Designing a helical binder for a DUF4426 protein

How can a helix cover a surface that is part oil and part polar? This site on a DUF4426 domain-containing protein from Oceanospirillaceae mixes aromatic rings and aliphatic side chains with amides and acids. A binder has to shelter the oily groups from water without leaving buried polar ones short of partners.

The target sequence: MALLRTLTHLGSALILSLLAVSANAEQSISDGKYEIHYNAFNSTFVTPEVAQQYNLTRSSVRALVNVTVLKIGDDGSKTPVRAQVRGQAANLLQQAQQLEFQLIDEGQALYYIGSFRFTEEEKQIITLDVQPDANAQPYNIQFEQTFYTN

The starting design, a 67-residue minibinder: SERARRILREYRRAMREIERLLAQVEREAEETGLMSERDREVSAQKLQALAFQAELIYHHERRQLQQ

Predicted starting complex, target first:
Amino acid sequence: MALLRTLTHLGSALILSLLAVSANAEQSISDGKYEIHYNAFNSTFVTPEVAQQYNLTRSSVRALVNVTVLKIGDDGSKTPVRAQVRGQAANLLQQAQQLEFQLIDEGQALYYIGSFRFTEEEKQIITLDVQPDANAQPYNIQFEQTFYTN
Amino acid sequence: SERARRILREYRRAMREIERLLAQVEREAEETGLMSERDREVSAQKLQALAFQAELIYHHERRQLQQ
């Protein structure tokens, strides 16, 4: 039992690592006070039921950007916190879209969701400014990702 | 309680779906010898969307039980 469980965890970690490397999947940054997770995916990978419940637009040419902010306590605990989140998505021709983020609050799950329109196989450069503390500088995040009309 | 047991079942169901998708990705890579960049990217985005939805479902139901 313990050996099989260990092998299952190692296999899952390896697959997730390969997907992250090849797909530029979920990423995070941390400075020991806050940990910020971010990813993006085609809006059609969200079920119609979830999209309707949280007012998310589904379209084969629209992507969602997901941002989560965790505060790291003195005991190492991580709790979701609110923040000001701003961002944009731009293609390589510098045609930019401002991301309007909405908060989804399910108590212990706080997600900031923005969206933008994309062209098949076109690389997008996504920039985020995340500010959990109004009296401190925002965290600046930039990543690139390609989207497909599935 | 019945509601708490239902939430645990739904969460375990979501986690099994994640494991099934990961196994599917492994099989596709094995059968083709190499996944295309498009296939890798799409699979990663599907996994991220699934994790997002599983977390929302779990916490939504948990909040309902705490009321």

All complexes here are computer models, and every outcome is a prediction drawn from them rather than a measurement. At the outset, the binder's second helix runs from target Glu120 and Tyr148, across Phe41, Phe45 and Tyr111, to Glu106. Substitutions always refer to the binder, and each trial is compared with the current lead, the best design so far.

What does Q48N+F52N do? Binder Gln48 hydrogen-bonds to target Asn39, while binder Phe52 lies among target Phe41, Val46, Leu56, Tyr111 and Ile113. Computed binding hardly moves, and the starting design stays. In a shifted pose, binder Asn48 still touches target Asn39, and binder Asn52 meets target Tyr111 and hydrogen-bonds to Asn39 and Asn66. These polar links may offset the lost ring.

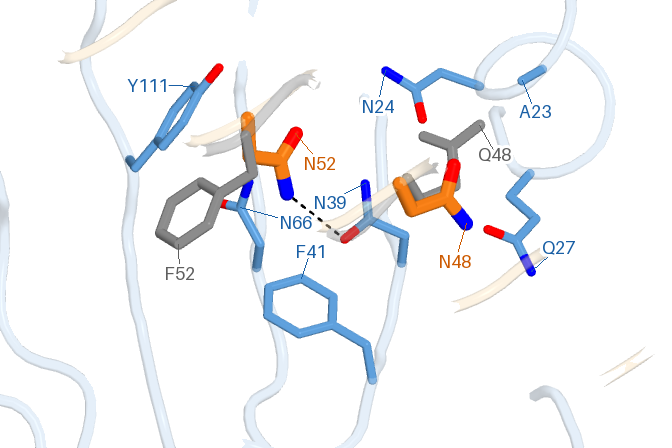
Q48N+F52N near target Asn39, Phe41, Asn66 and Tyr111, with the old binder laid onto the new pose, old side chains gray, new ones orange and target residues blue. Here and below, any dashes link polar atoms that lie close in one sampled model; a bond that most other predictions lack is treated as absent in the text.

How does L22F fare on the first helix, where binder Leu22 has no steady target contact? It is expected to help, and this design becomes the current lead. The pose shifts and binder Phe22 rests against target Leu18 and Leu19. The larger ring probably reaches oily surface that leucine misses.

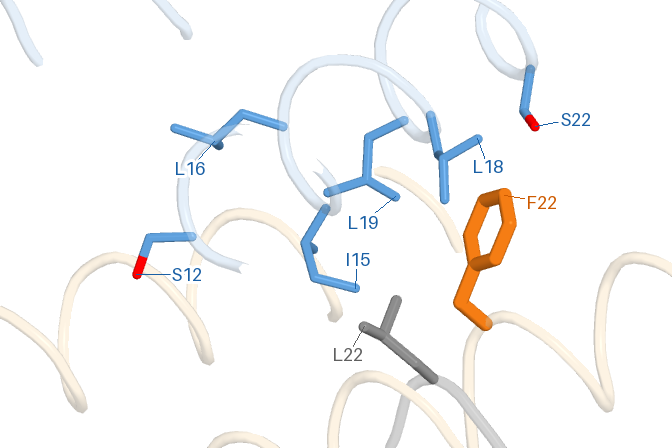
L22F beside target Ile15, Leu18 and Leu19.

What about L8F, where binder Leu8 touches target Leu7? Computed binding goes down, and the substitution is dropped. The ring touches the same target leucine and gains no new partner, so the contacts leave the decline unexplained.

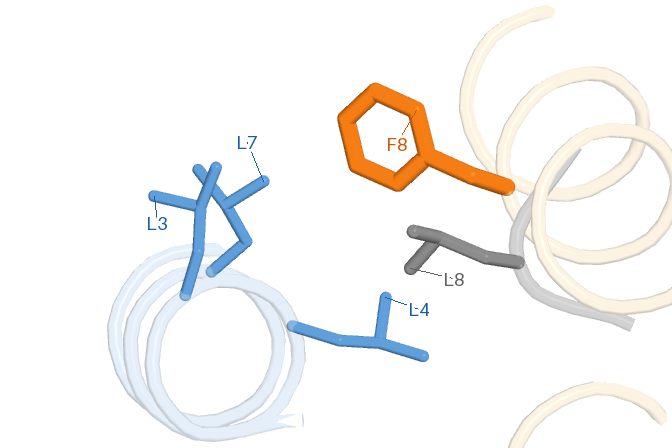
L8F with target Leu3, Leu4 and Leu7.

What follows from Y11Q+K46M? Binder Tyr11 touches target Leu7 and hydrogen-bonds to Ser12, and binder Lys46 leans on target Phe45. The pair is predicted to be harmful and is set aside. The pose moves, binder Gln11 has no steady partner, and binder Met46 keeps the contact with target Phe45. Either substitution could be responsible.

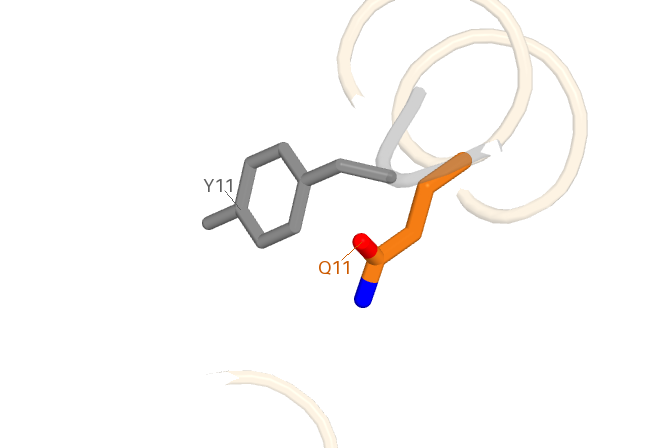
Y11Q, with the old binder laid onto the new pose and no target residue close enough to draw.

How does the site respond to L56F? Binder Leu56, on the second helix, sits against target Tyr54 and Tyr111. Computed binding goes down sharply, so leucine stays. In a shifted pose, the ring meets target Val50, Gln53, Tyr54 and Glu106 but leaves Tyr111. It is probably too bulky for the space leucine fills.

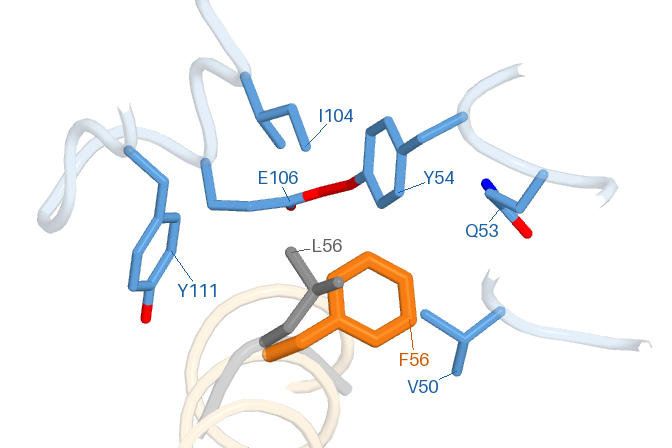
L56F among target Val50, Gln53, Tyr54, Glu106 and Tyr111.

And E19K+L56I? Binder Glu19 touches target Ile15, and binder Leu56 touches the two target tyrosines. Together they are predicted to be harmless, though no gain, and neither is kept. The pose shifts, with binder Lys19 against target Leu18 and binder Ile56 retaining both tyrosines. Isoleucine plausibly serves because it matches leucine in size and oiliness.

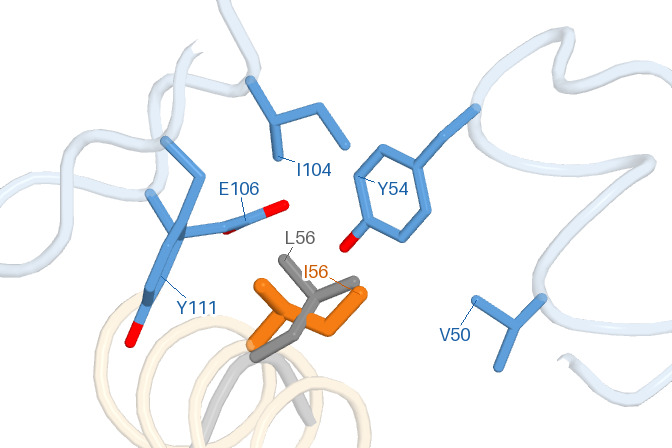
L56I near target Tyr54 and Tyr111.

What happens with L56A, which shortens that same binder leucine beside target Tyr54 and Tyr111? This is expected to hurt, and the current lead stands. Alanine still touches both rings, and its backbone hydrogen-bonds to target Tyr111, but binder Phe22 loses target Leu19 and binder Phe52 loses target Asn66. A methyl group likely fills the space too poorly.

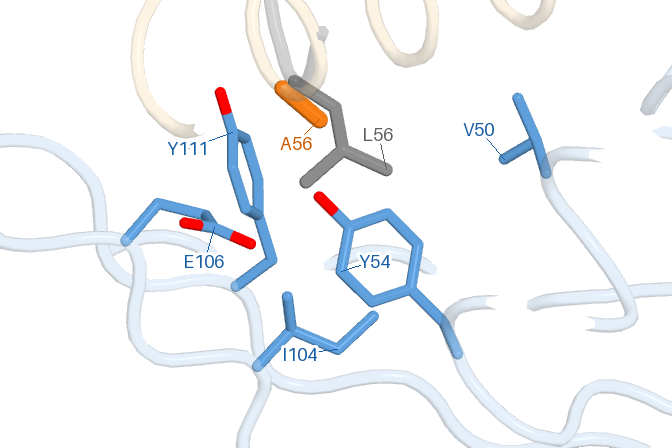
L56A near target Val50, Tyr54 and Tyr111.

What does F52E bring? In the current lead, binder Phe52 nestles among target Phe41, Asn66, Tyr111 and Ile113. It is predicted to be very harmful and is discarded. The model cannot place the variant reliably. Since neutral asparagine was tolerated here in an earlier pair, the likely trouble is the cost of burying a charge.

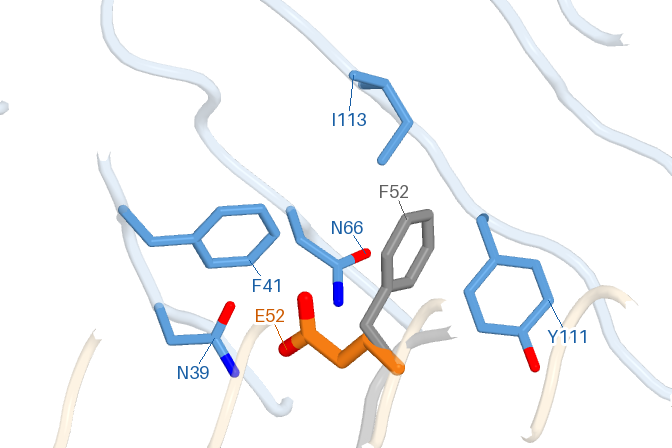
F52E near target Phe41, Asn66, Tyr111 and Ile113, with the variant laid onto the earlier design's pose.

What difference does one methylene make in E55D, where binder Glu55 hydrogen-bonds to target Ser12? Computed binding goes down, so glutamate remains. Binder Asp55 hydrogen-bonds to target Tyr111 through side chain and backbone, and the backbone of binder Leu56 joins in. However, the bond to target Ser12 goes, and binder Phe22 leaves target Leu19. Those losses may outweigh the new bonds.

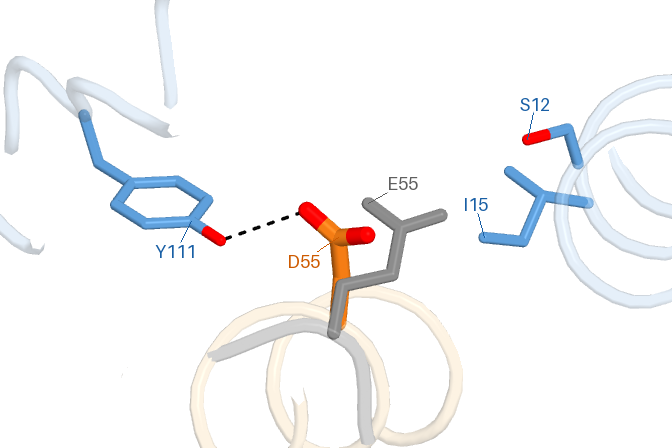
E55D with target Ser12, Ile15 and Tyr111.

Where does R38A+L56K lead? Binder Arg38 forms a salt bridge with target Glu120, lies against Tyr148 and hydrogen-bonds to the Thr149 backbone; binder Leu56 contacts target Tyr54 and Tyr111. The pair is expected to hurt badly and is not kept. No dependable pose emerges. A charge in leucine's oily seat is a plausible cause, but the loss of arginine cannot be separated from it.

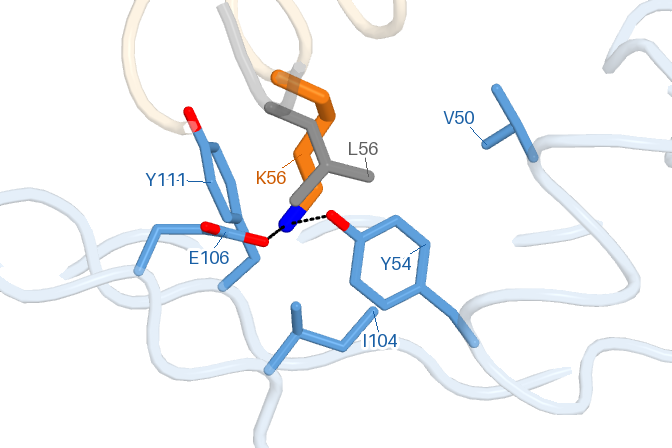
L56K near target Val50, Tyr54, Glu106 and Tyr111.

What comes of A49G, removing the binder methyl group that rests on target Phe41 and Phe45? Computed binding is about the same, and alanine stays. Glycine only grazes the rings, while binder Phe52 picks up target Val46 and binder Gln53 rearranges its contacts. These adjustments may make up for a small loss.

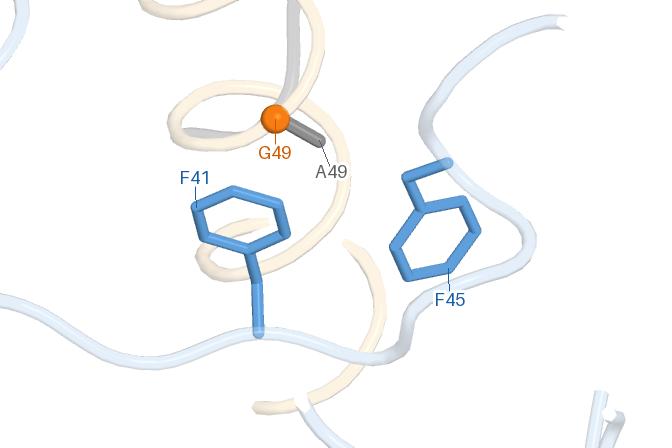
A49G beside target Phe41 and Phe45.

How about L8S+Y11H? Binder Leu8 and Tyr11 both touch target Leu7, and the tyrosine also hydrogen-bonds to target Ser12. The predicted effect is neutral, leaving the current lead in place. The pose shifts and neither new residue holds a steady contact. The old contacts therefore seem dispensable, which cautions against blaming their loss for the Y11Q+K46M result.

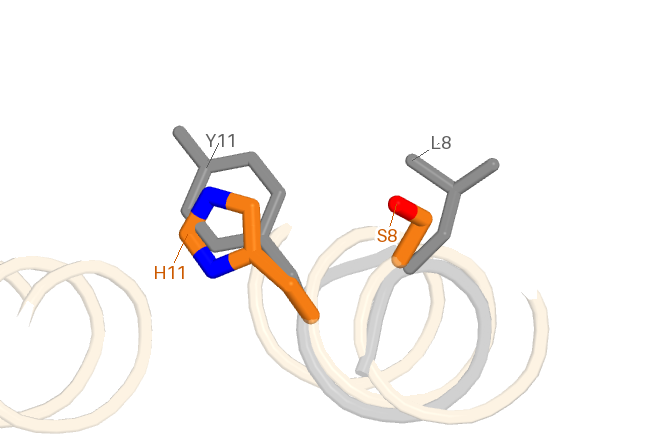
L8S+Y11H, with the old binder laid onto the new pose and no target residue near enough to show.

What does the target make of F52H+L56R? Binder Phe52 contacts target Phe41, Asn66, Tyr111 and Ile113, and binder Leu56 adjoins target Tyr54 and Tyr111. Computed binding goes down steeply, and both are dropped. The variant's placement is too uncertain to read contacts. A polar ring and a long cation probably suit this oily patch poorly, though their shares are unknown.

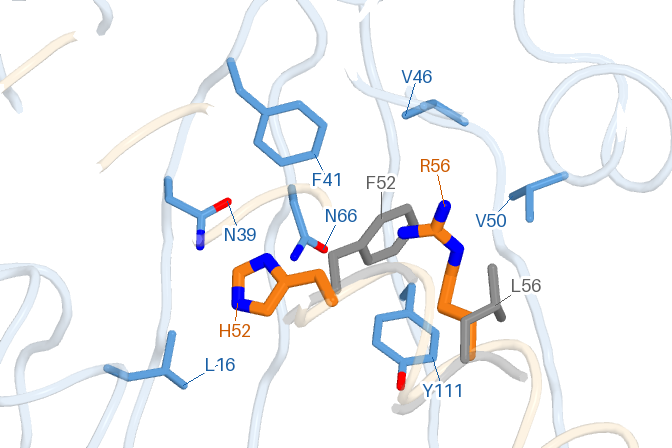
F52H+L56R near target Phe41, Val50, Asn66 and Tyr111, with the variant laid onto the earlier design's pose.

What if R38E reverses the charge of binder Arg38, the partner of target Glu120, Tyr148 and Thr149? It is predicted to be harmless, but offers no advantage and is not adopted. In a shifted pose, binder Glu38 still lies on target Tyr148, despite like charges nearby at target Glu120 and Glu121. Water may screen these charges. The salt bridge appears optional, which points further toward lysine in R38A+L56K.

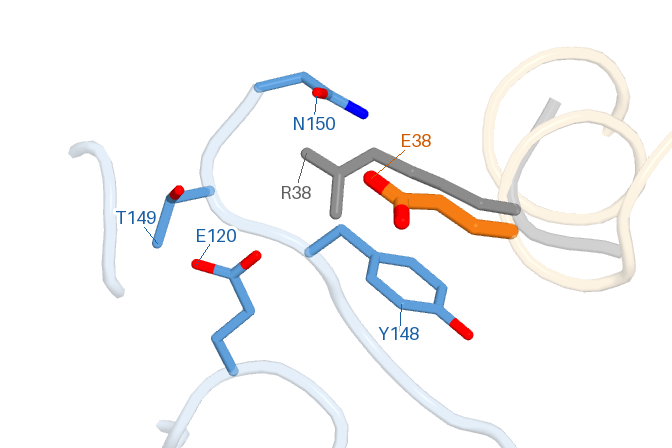
R38E with target Glu120, Tyr148, Thr149 and Asn150.

How does A49M play out, lengthening binder Ala49 where it faces target Phe41 and Phe45? The substitution is expected to hurt, so it goes no further. Methionine adds target Val46, but the pose shifts: binder Phe22 loses target Leu19, and binder Gln53 loses target Val50 and its hydrogen bond to the Phe45 backbone. With glycine tolerated, this looks like a position with little spare room.

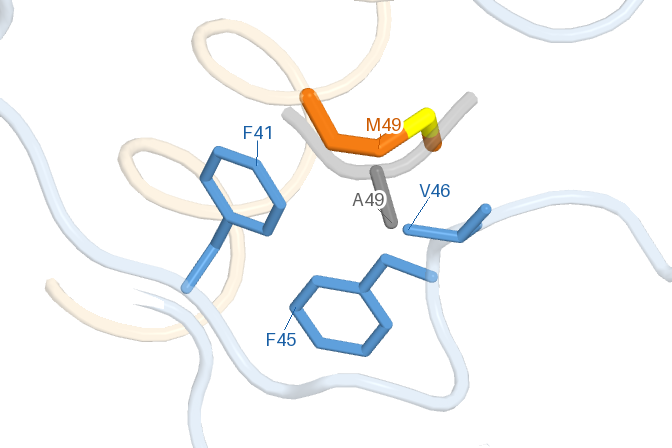
A49M against target Phe41, Phe45 and Val46.

What does R12E+E55D do? Binder Arg12, on the first helix, only brushes target Leu7 and Leu10, and binder Glu55 hydrogen-bonds to target Ser12. Computed binding goes up, and this design becomes the current lead. The pose shifts, and binder Glu12 has no steady target contact. Binder Asp55 lies against target Tyr111 and hydrogen-bonds to it, as does the backbone of binder Leu56, while binder Phe22 keeps target Leu19. Because E55D alone was predicted to be harmful, R12E evidently matters in this setting, perhaps by influencing the pose. Its own contacts do not show how, and it has not been tried alone.

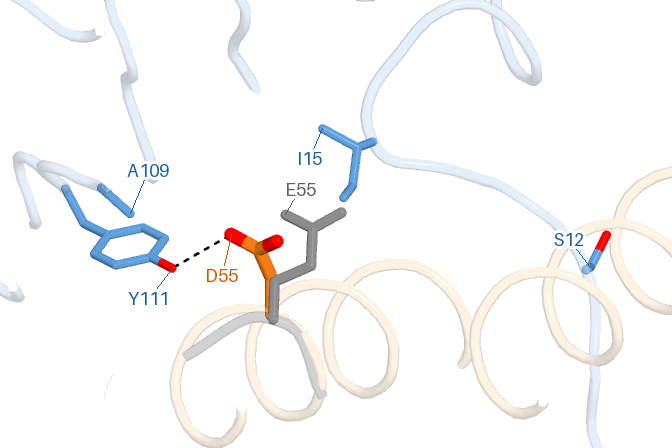
E55D with target Ser12, Ile15, Ala109 and Tyr111.

What is the effect of E41A, given that binder Glu41 hydrogen-bonds to target Gln145 and touches Tyr148? Computed binding holds roughly level, and glutamate is retained. Alanine keeps target Tyr148 but gives up the hydrogen bond, and binder Gln45 loses its bond to the target Asn42 backbone. Such bonds may be worth little when water can replace them.

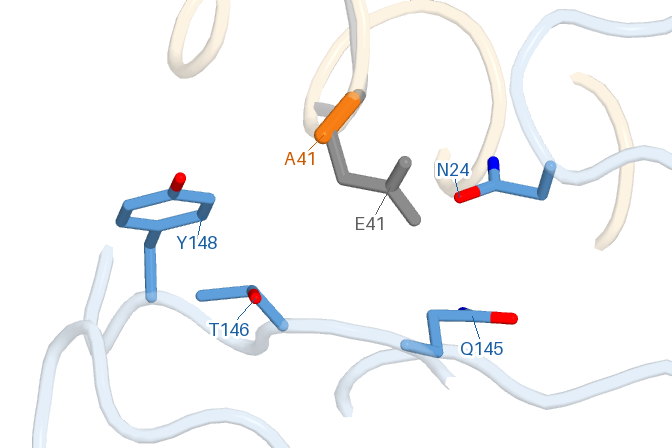
E41A near target Gln145, Thr146 and Tyr148.

And R13T, where binder Arg13 has no lasting contact with the target? It is expected neither to help nor to hurt, and is not carried forward. Threonine finds no partner either, which suggests that the position lies outside the interface.

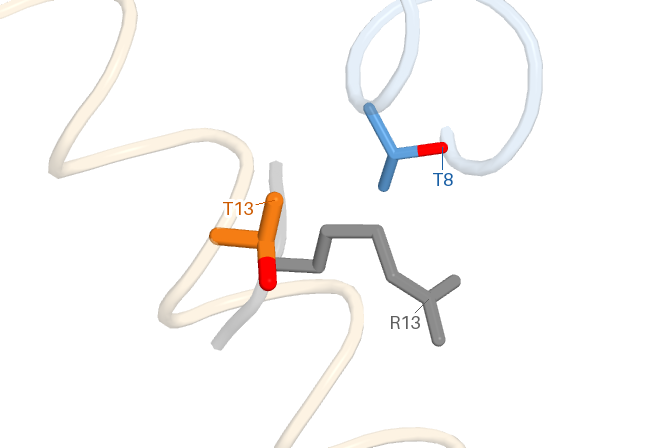
R13T with target Thr8.

What does H59Y change, with binder His59 resting on target Gln108 and Ala109? Computed binding is much as before, so histidine stays. Tyrosine touches the same loop residues in a shifted pose. The backbones of binder Asp55 and Leu56 lose their hydrogen bonds to target Tyr111, and binder His60 loses its bond to target Tyr54. Either ring seems adequate here, and those bonds seem inessential.

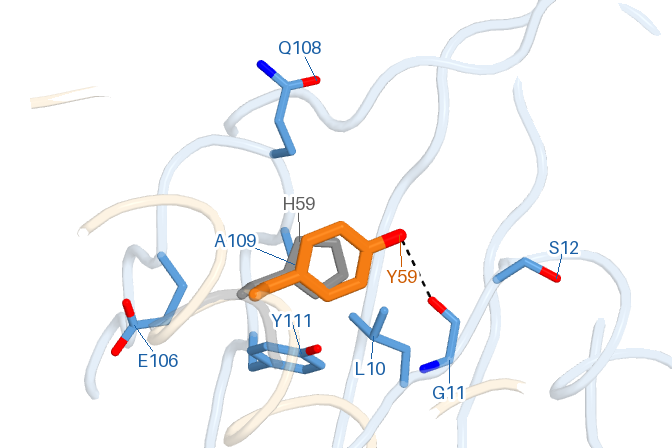
H59Y beside target Gln108, Ala109 and Tyr111.

The best design overall carries R12E+L22F+E55D. Its interface is modeled with confidence, and its predicted binding is far better than that of the starting design.

Its sequence: SERARRILREYERAMREIERLFAQVEREAEETGLMSERDREVSAQKLQALAFQADLIYHHERRQLQQ

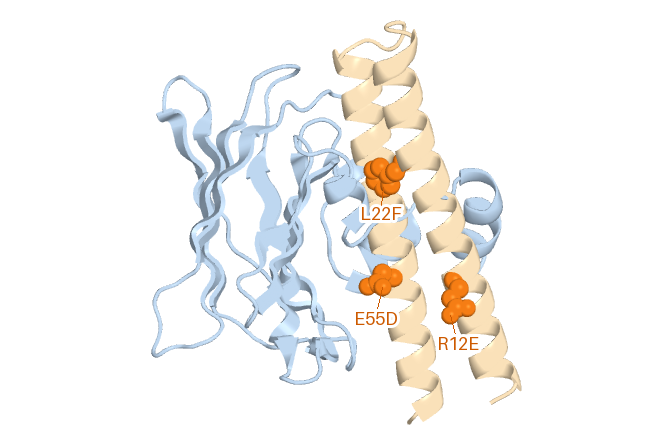
The whole final complex, with the target pale blue, the binder pale orange and the side chains that differ from the start as orange spheres.

So what does this target want? The predictions favor a second helix fitted closely to target Phe41, Phe45, Tyr54 and Tyr111. Binder position 49 should be small, and position 56 a medium aliphatic such as leucine or isoleucine. Position 52 suits phenylalanine, although asparagine can find polar partners. Binder Gln45 and Gln53 hydrogen-bond to the target backbone, and binder His60 and Arg63 engage target Glu106, but no trial tests these residues directly.

The predictions also favor phenylalanine at binder position 22, against target Leu19, and aspartate at 55, against target Tyr111, when accompanied by glutamate at 12. Binder positions 13, 38, 41 and 59 appear forgiving. The things to avoid are extra bulk at binder positions 8, 49 and 56, too little at 56, an acid at 52, and probably a positive charge at 56.